# Nanobody variants against a Delphacidae peptidyl-tRNA hydrolase

The target is peptidyl-tRNA hydrolase from Delphacidae.

Target sequence: MASPIIQYVLLRKDLQKKYKYSMGTVIAQVCQACLAANERFKTKPETVQYLKNYQSMPRVILQVDDEKALQQAEELLKSNNLDYHVWVEHPEVQTSIALRPYSESNVEEYMICFKLYK

Starting nanobody, numbered sequentially along the chain: QVQLQESGGGLVQAGGSLRLSCAASGRTFSTKGIGWFRQAPGKEREFVTAIIADGSFTNYADSVKGRFTISRDNAKNTAYLQMNSLKPEDTAVYYCAGPASKGDTNREENYYWGQGTQVTVSS

All structures and binding effects here are model predictions, and none is an experimental result.

## Variant 1: D104S

Changing Asp104 in CDR3 to serine makes the nanobody more likely to bind, by the model. The starting design cannot be placed reliably on the target, whereas this one settles with Ser104 just brushing the target's Ile6 and Glu104. Serine contributes little contact, so the gain may come from removing a negative charge near that glutamate. This variant becomes the current lead.

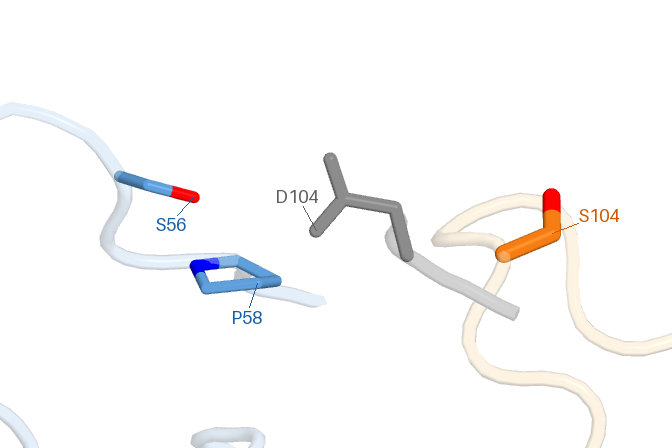
D104S near the target's Ser56 and Pro58, with the old side chain in gray, the new one in orange and target residues in blue. Dashes in these pictures mark polar contacts in a single prediction; the description keeps to bonds found in a majority of the models.

## Variant 2: S101Y and Y111F

With these two CDR3 changes, the model rates binding as more likely. The binder's Ser101 hydrogen-bonds to the target's Glu108, while Tyr101 instead lies against Glu104, Ser105 and Glu108 on the same helix. The binder's Phe111 keeps the old tyrosine's contact with the target's Ile112 and adds Glu108.

Elsewhere, the binder loses the Lys32 salt bridge to Glu108, the Ala53 backbone hydrogen bond to Glu109 and the Pro99 contact with Ile112. Aromatic cover over the helix may outweigh these losses, though neither change can be credited alone. Both carry forward.

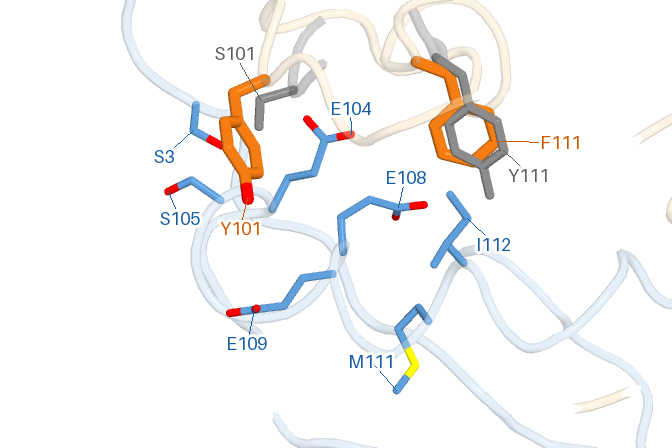
S101Y and Y111F beside the target's Glu104, Ser105, Glu108 and Ile112.

## Variant 3: I52T and R107F

Pairing I52T in CDR2 with R107F in CDR3 raises the predicted likelihood of binding. The binder's Arg107 touches the target's Leu62 and Leu116, forms a salt bridge with Glu108 and hydrogen-bonds to the backbone of Met111 and Phe114. Phenylalanine gives up the polar bonds and nestles among Tyr8, Val60, Leu62, Met111 and Leu116, a hydrophobic pocket that plausibly suits a ring better than a charge. At binder position 52, contact shifts from the target's Tyr110 to Leu76.

The binder's Pro99 regains Ile112, and the backbones of Ala100 and Tyr101 now hydrogen-bond to the target's Glu108. Lost are the contacts of Ala50 with Ile112, Asn59 with Cys113 and Tyr101 with Glu104. The pair joins the current lead, with the credit undivided.

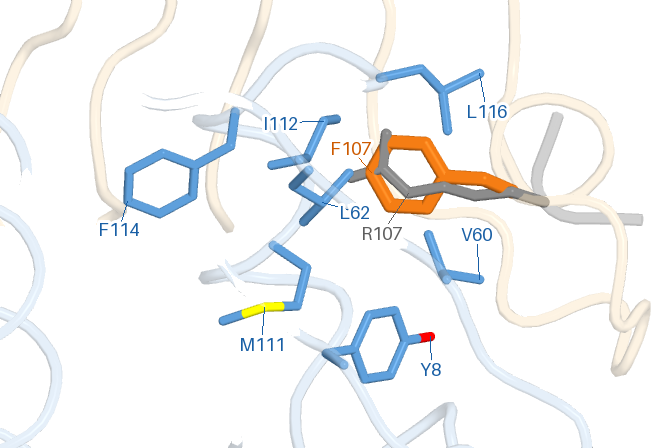
R107F among the target's Tyr8, Val60, Leu62, Met111 and Leu116.

## Variant 4: F107S and N110H

This CDR3 pair is far less likely to bind, by the model, and no dependable pose emerges. Serine is too small to fill the hydrophobic pocket as Phe107 does. Histidine, meanwhile, replaces the binder's Asn110, which rests against the target's Glu104 and hydrogen-bonds to it. Either change could be responsible, and neither is kept.

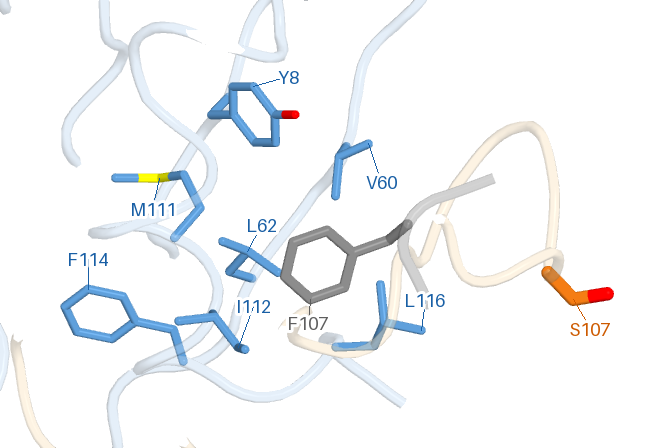
F107S laid onto the earlier design's pose, with the target's Tyr8, Val60, Leu62, Met111 and Leu116.

## Variant 5: Y101W

Tryptophan at CDR3 position 101 leaves the nanobody less likely to bind in the model. It retains tyrosine's contact with the target's Ser105 and the backbone hydrogen bond to Glu108, but no longer lies against that glutamate. The larger ring system seems to fit this stretch of helix less well, so Tyr101 stays.

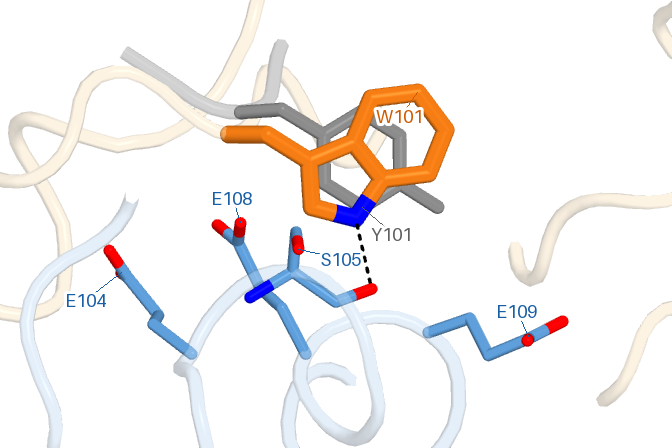
Y101W alongside the target's Glu104, Ser105, Glu108 and Glu109.

## Variant 6: G103Y

The predicted chance of binding falls sharply when Gly103 in CDR3 becomes tyrosine. The glycine only grazes the target's Pro4 and Glu104, yet without it the model cannot settle on a binding mode. There may be no room for a ring, or the loop may need a backbone shape that glycine adopts easily. The current lead is unchanged.

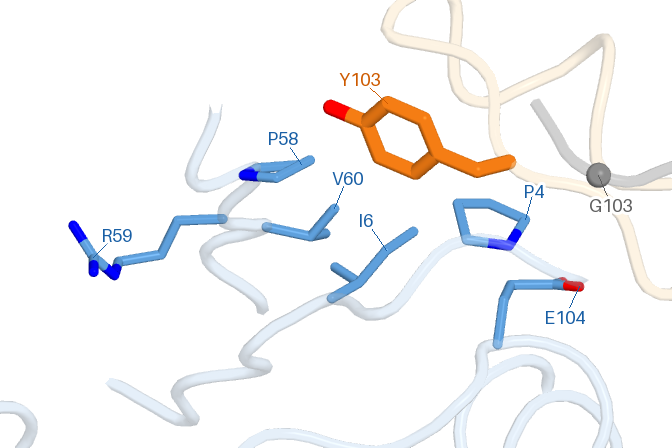
G103Y laid onto the earlier design's pose, near the target's Pro4, Ile6, Pro58 and Glu104.

## Variant 7: P99I and S104P

By the model, these two CDR3 changes make binding much less likely, and the nanobody's placement becomes uncertain. In the current lead, Pro99 sits against the target's Glu108, Glu109 and Ile112, while Ser104 lightly touches Pro4, Ile6 and Glu104. Removing one proline and adding another could reshape the loop, but their effects cannot be separated. Both changes are dropped.

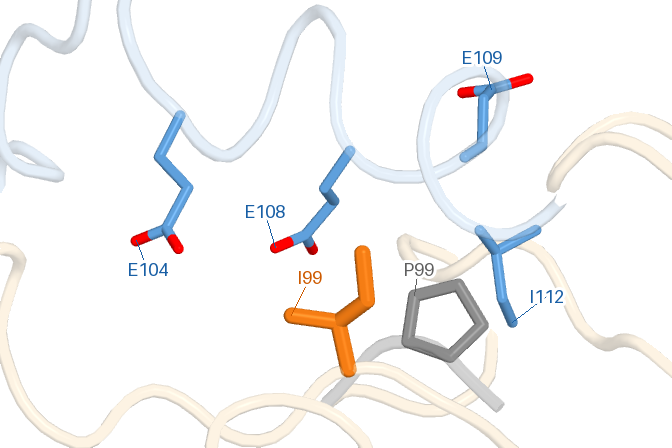
P99I with the target's Glu104, Glu108, Glu109 and Ile112.

## Variant 8: F57V

Shrinking Phe57 in CDR2 to valine gives a design that the model finds far less likely to bind. The phenylalanine spans the target's Gln72, Leu76, Cys113 and Phe114, and with valine no convincing complex forms. Valine is also hydrophobic, so this patch probably needs the ring's reach and broad surface. Phe57 is retained.

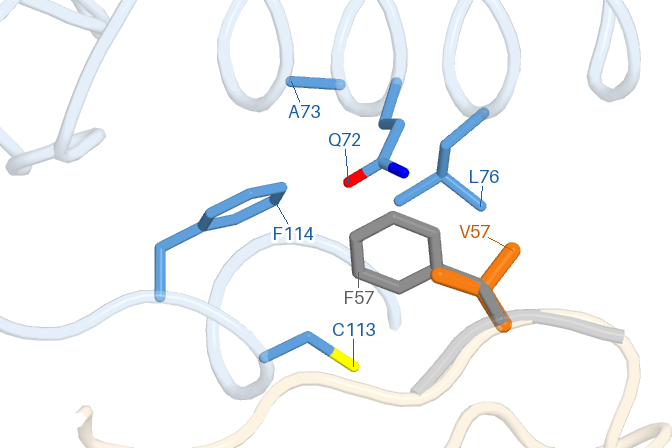
F57V laid onto the earlier design's pose, facing the target's Gln72, Leu76, Cys113 and Phe114.

## Variant 9: T31Y

With tyrosine at CDR1 position 31, the nanobody is about as likely to bind as the current lead, by the model. Thr31 has no consistent contact with the target, and tyrosine only skims Glu109. The position appears too peripheral for the added bulk to matter, and the change is not kept.

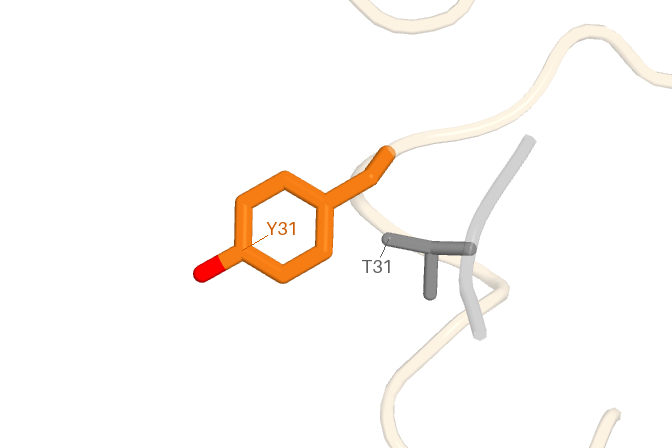
T31Y, with no target residue close enough to be drawn.

## Variant 10: A100G

Trimming Ala100 in CDR3 to glycine makes the design more likely to bind, according to the model. Both residues hydrogen-bond through their backbone to the target's Glu108, so the contacts do not explain the gain. Glycine may let the loop hold that bond with less strain. This variant takes over as the current lead.

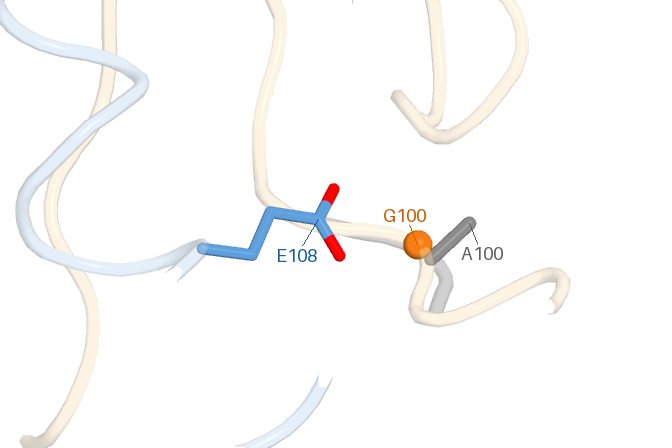
A100G next to the target's Glu108.

## Variant 11: T31Y with Gly100 in place

On the updated lead, T31Y leaves the predicted likelihood of binding essentially unchanged. This time threonine and tyrosine both make glancing contact with the target's Glu109. The ring again adds no substantial interaction, and Thr31 stays.

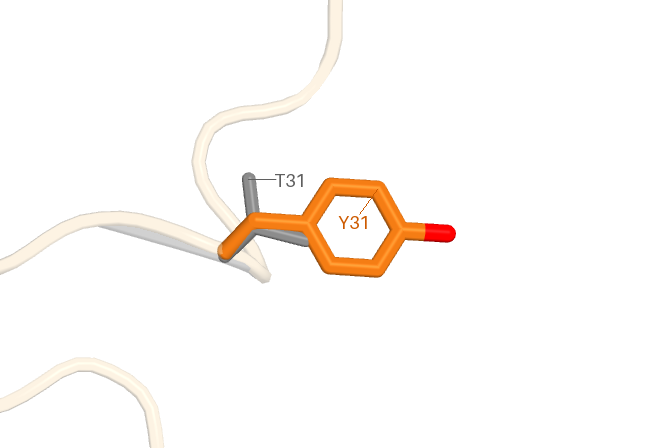
T31Y in the Gly100 background, with no target residue near enough to show.

## Variant 12: T105P and F111Y

These CDR3 changes together are far less likely to yield a binder, by the model. The binder's Thr105 rests on the target's Pro4, Ile6 and Pro58, whereas proline makes no lasting contact. Restoring Tyr111 keeps the contact with the target's Ile112 but loses Glu108, mirroring variant 2.

The binder also loses the Tyr101 backbone hydrogen bond to Glu108 and the salt bridge from framework Lys65 to the target's Asp65. Such scattered losses suggest a shift in how the nanobody sits, though either change might cause it. Neither carries forward.

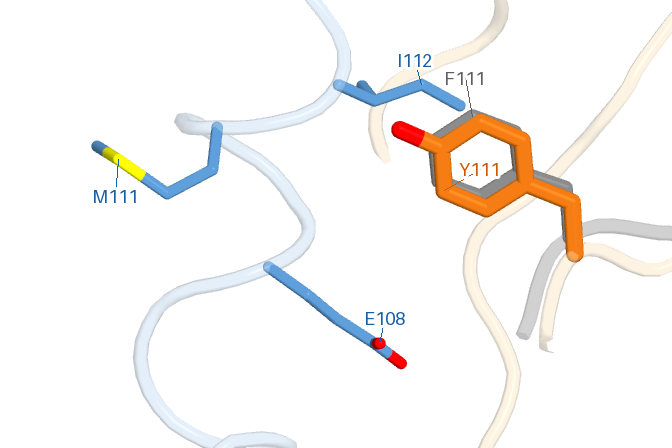
F111Y beside the target's Glu108, Met111 and Ile112.

## Variant 13: T52I and S104Y

Combining T52I in CDR2 with S104Y in CDR3 lowers the modelled chance of binding. The binder's Ile52 keeps threonine's contact with the target's Leu76 and adds Tyr110. However, Tyr104 loses serine's light contacts with Pro4, Ile6 and Glu104, and the neighboring Thr105 parts from the target's Pro58. That points toward a disturbed CDR3 without isolating the tyrosine as the cause. The current lead stands.

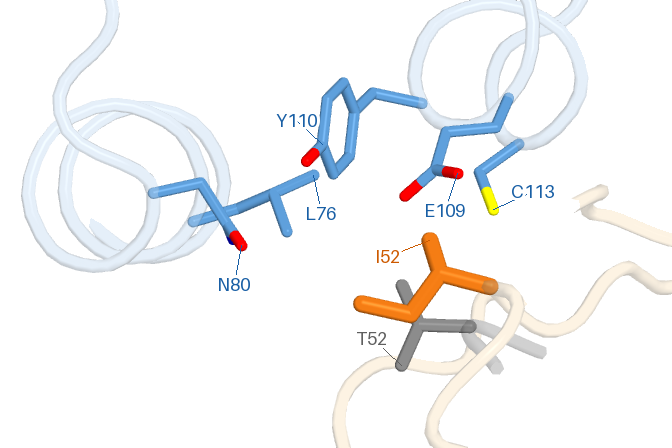
T52I near the target's Leu76, Tyr110 and Cys113.

## Variant 14: G98R

An arginine in place of Gly98, at the base of CDR3, makes binding less likely in the model. Like glycine, it has only marginal contact with the target's Ile112, and it gains no salt bridge despite the acidic helix. The binder's Tyr101 picks up the target's Ser3 but loses its backbone hydrogen bond to Glu108, and the binder's Phe111 also leaves that glutamate. The bulky side chain probably nudges the loop out of position, so Gly98 remains.

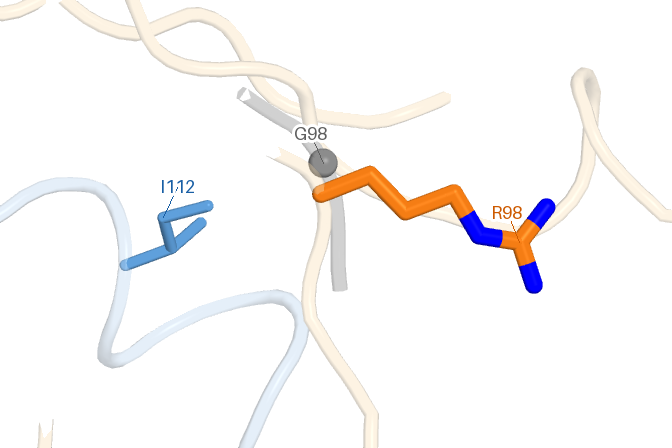
G98R with the target's Ile112.

## Variant 15: P99K and G103F

The model considers this CDR3 double change much less likely to bind and gives it no reliable placement. Lysine might seem suited to the target's Glu108 and Glu109, but it removes the proline that fits against them and Ile112. Phenylalanine replaces the glycine beside the target's Pro4 and Glu104. Since G103Y alone has a similar effect, that ring could be enough to explain the result, leaving lysine's role unknown. Both are discarded.

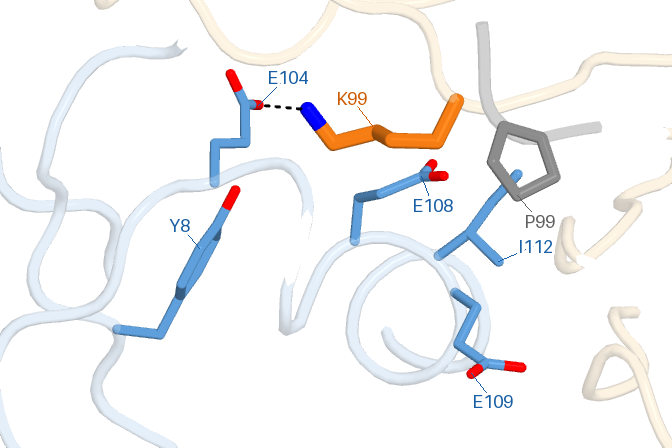
P99K near the target's Glu104, Glu108, Glu109 and Ile112.

## Variant 16: I34M and N59D

With I34M in CDR1 and N59D in CDR2, the nanobody is more likely to bind, by the model. The binder's Met34 only grazes the target's Ile112, as isoleucine does. Asn59 hydrogen-bonds to the backbone of the target's Cys113, and Asp59 trades this for a salt bridge with Lys115, despite sitting near the like-charged Asp65.

In CDR1, Lys32 now lies against the target's Glu109 and forms a salt bridge with it, while Gly33 hydrogen-bonds to it backbone to backbone. The binder's Phe47 loses contact with Cys113, and Phe57 with Leu76. The new polar bonds plausibly outweigh those losses, though the changes are tested only together. Both are kept.

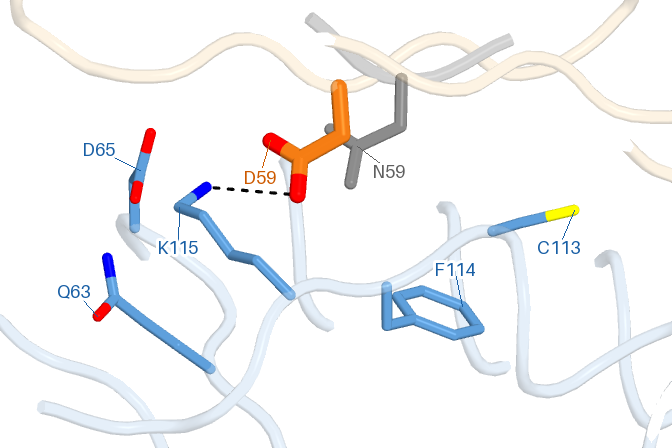
N59D among the target's Asp65, Cys113 and Lys115.

## The final design

Variant 16 is the best design overall. By the model, it is far more likely to bind than the start, and its interface is predicted with confidence. It carries I34M, I52T, N59D, A100G, S101Y, D104S, R107F and Y111F.

Final sequence: QVQLQESGGGLVQAGGSLRLSCAASGRTFSTKGMGWFRQAPGKEREFVTAITADGSFTDYADSVKGRFTISRDNAKNTAYLQMNSLKPEDTAVYYCAGPGYKGSTNFEENFYWGQGTQVTVSS

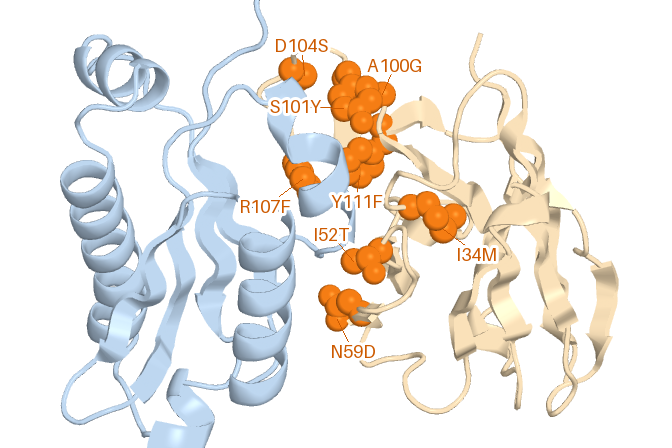
The whole final complex, with the target in pale blue, the binder in pale orange and side chains that differ from the start as orange spheres.

## What this target wants from a binder

The predictions favor aromatic side chains on two largely hydrophobic sites. The binder's Phe107 fills the pocket of Tyr8, Val60, Leu62, Met111 and Leu116, although it is never tested alone. The binder's Phe57 covers Gln72 and Phe114, and valine is a poor substitute.

Along the target's acidic helix, the model favors close fit and backbone hydrogen bonds. CDR3 supplies Pro99, Tyr101 and Phe111 for packing, the Gly100 and Tyr101 backbones for bonding to the target's Glu108, and Asn110 for its Glu104. Nearby, the binder's Thr105 covers Pro4, Ile6 and Pro58. Complementary charges complete the interface, pairing the binder's Lys32, Asp59 and Lys65 with the target's Glu109, Lys115 and Asp65, respectively.

The predictions also favor keeping CDR3 compact, with glycine at 98, 100 and 103 and a small, neutral serine at 104. They argue against bulk at 98 or 103, tryptophan at 101 and aspartate at 104. Adding or removing CDR3 prolines also fares badly, though only ever alongside another change, and a ring at position 31 brings no predicted benefit.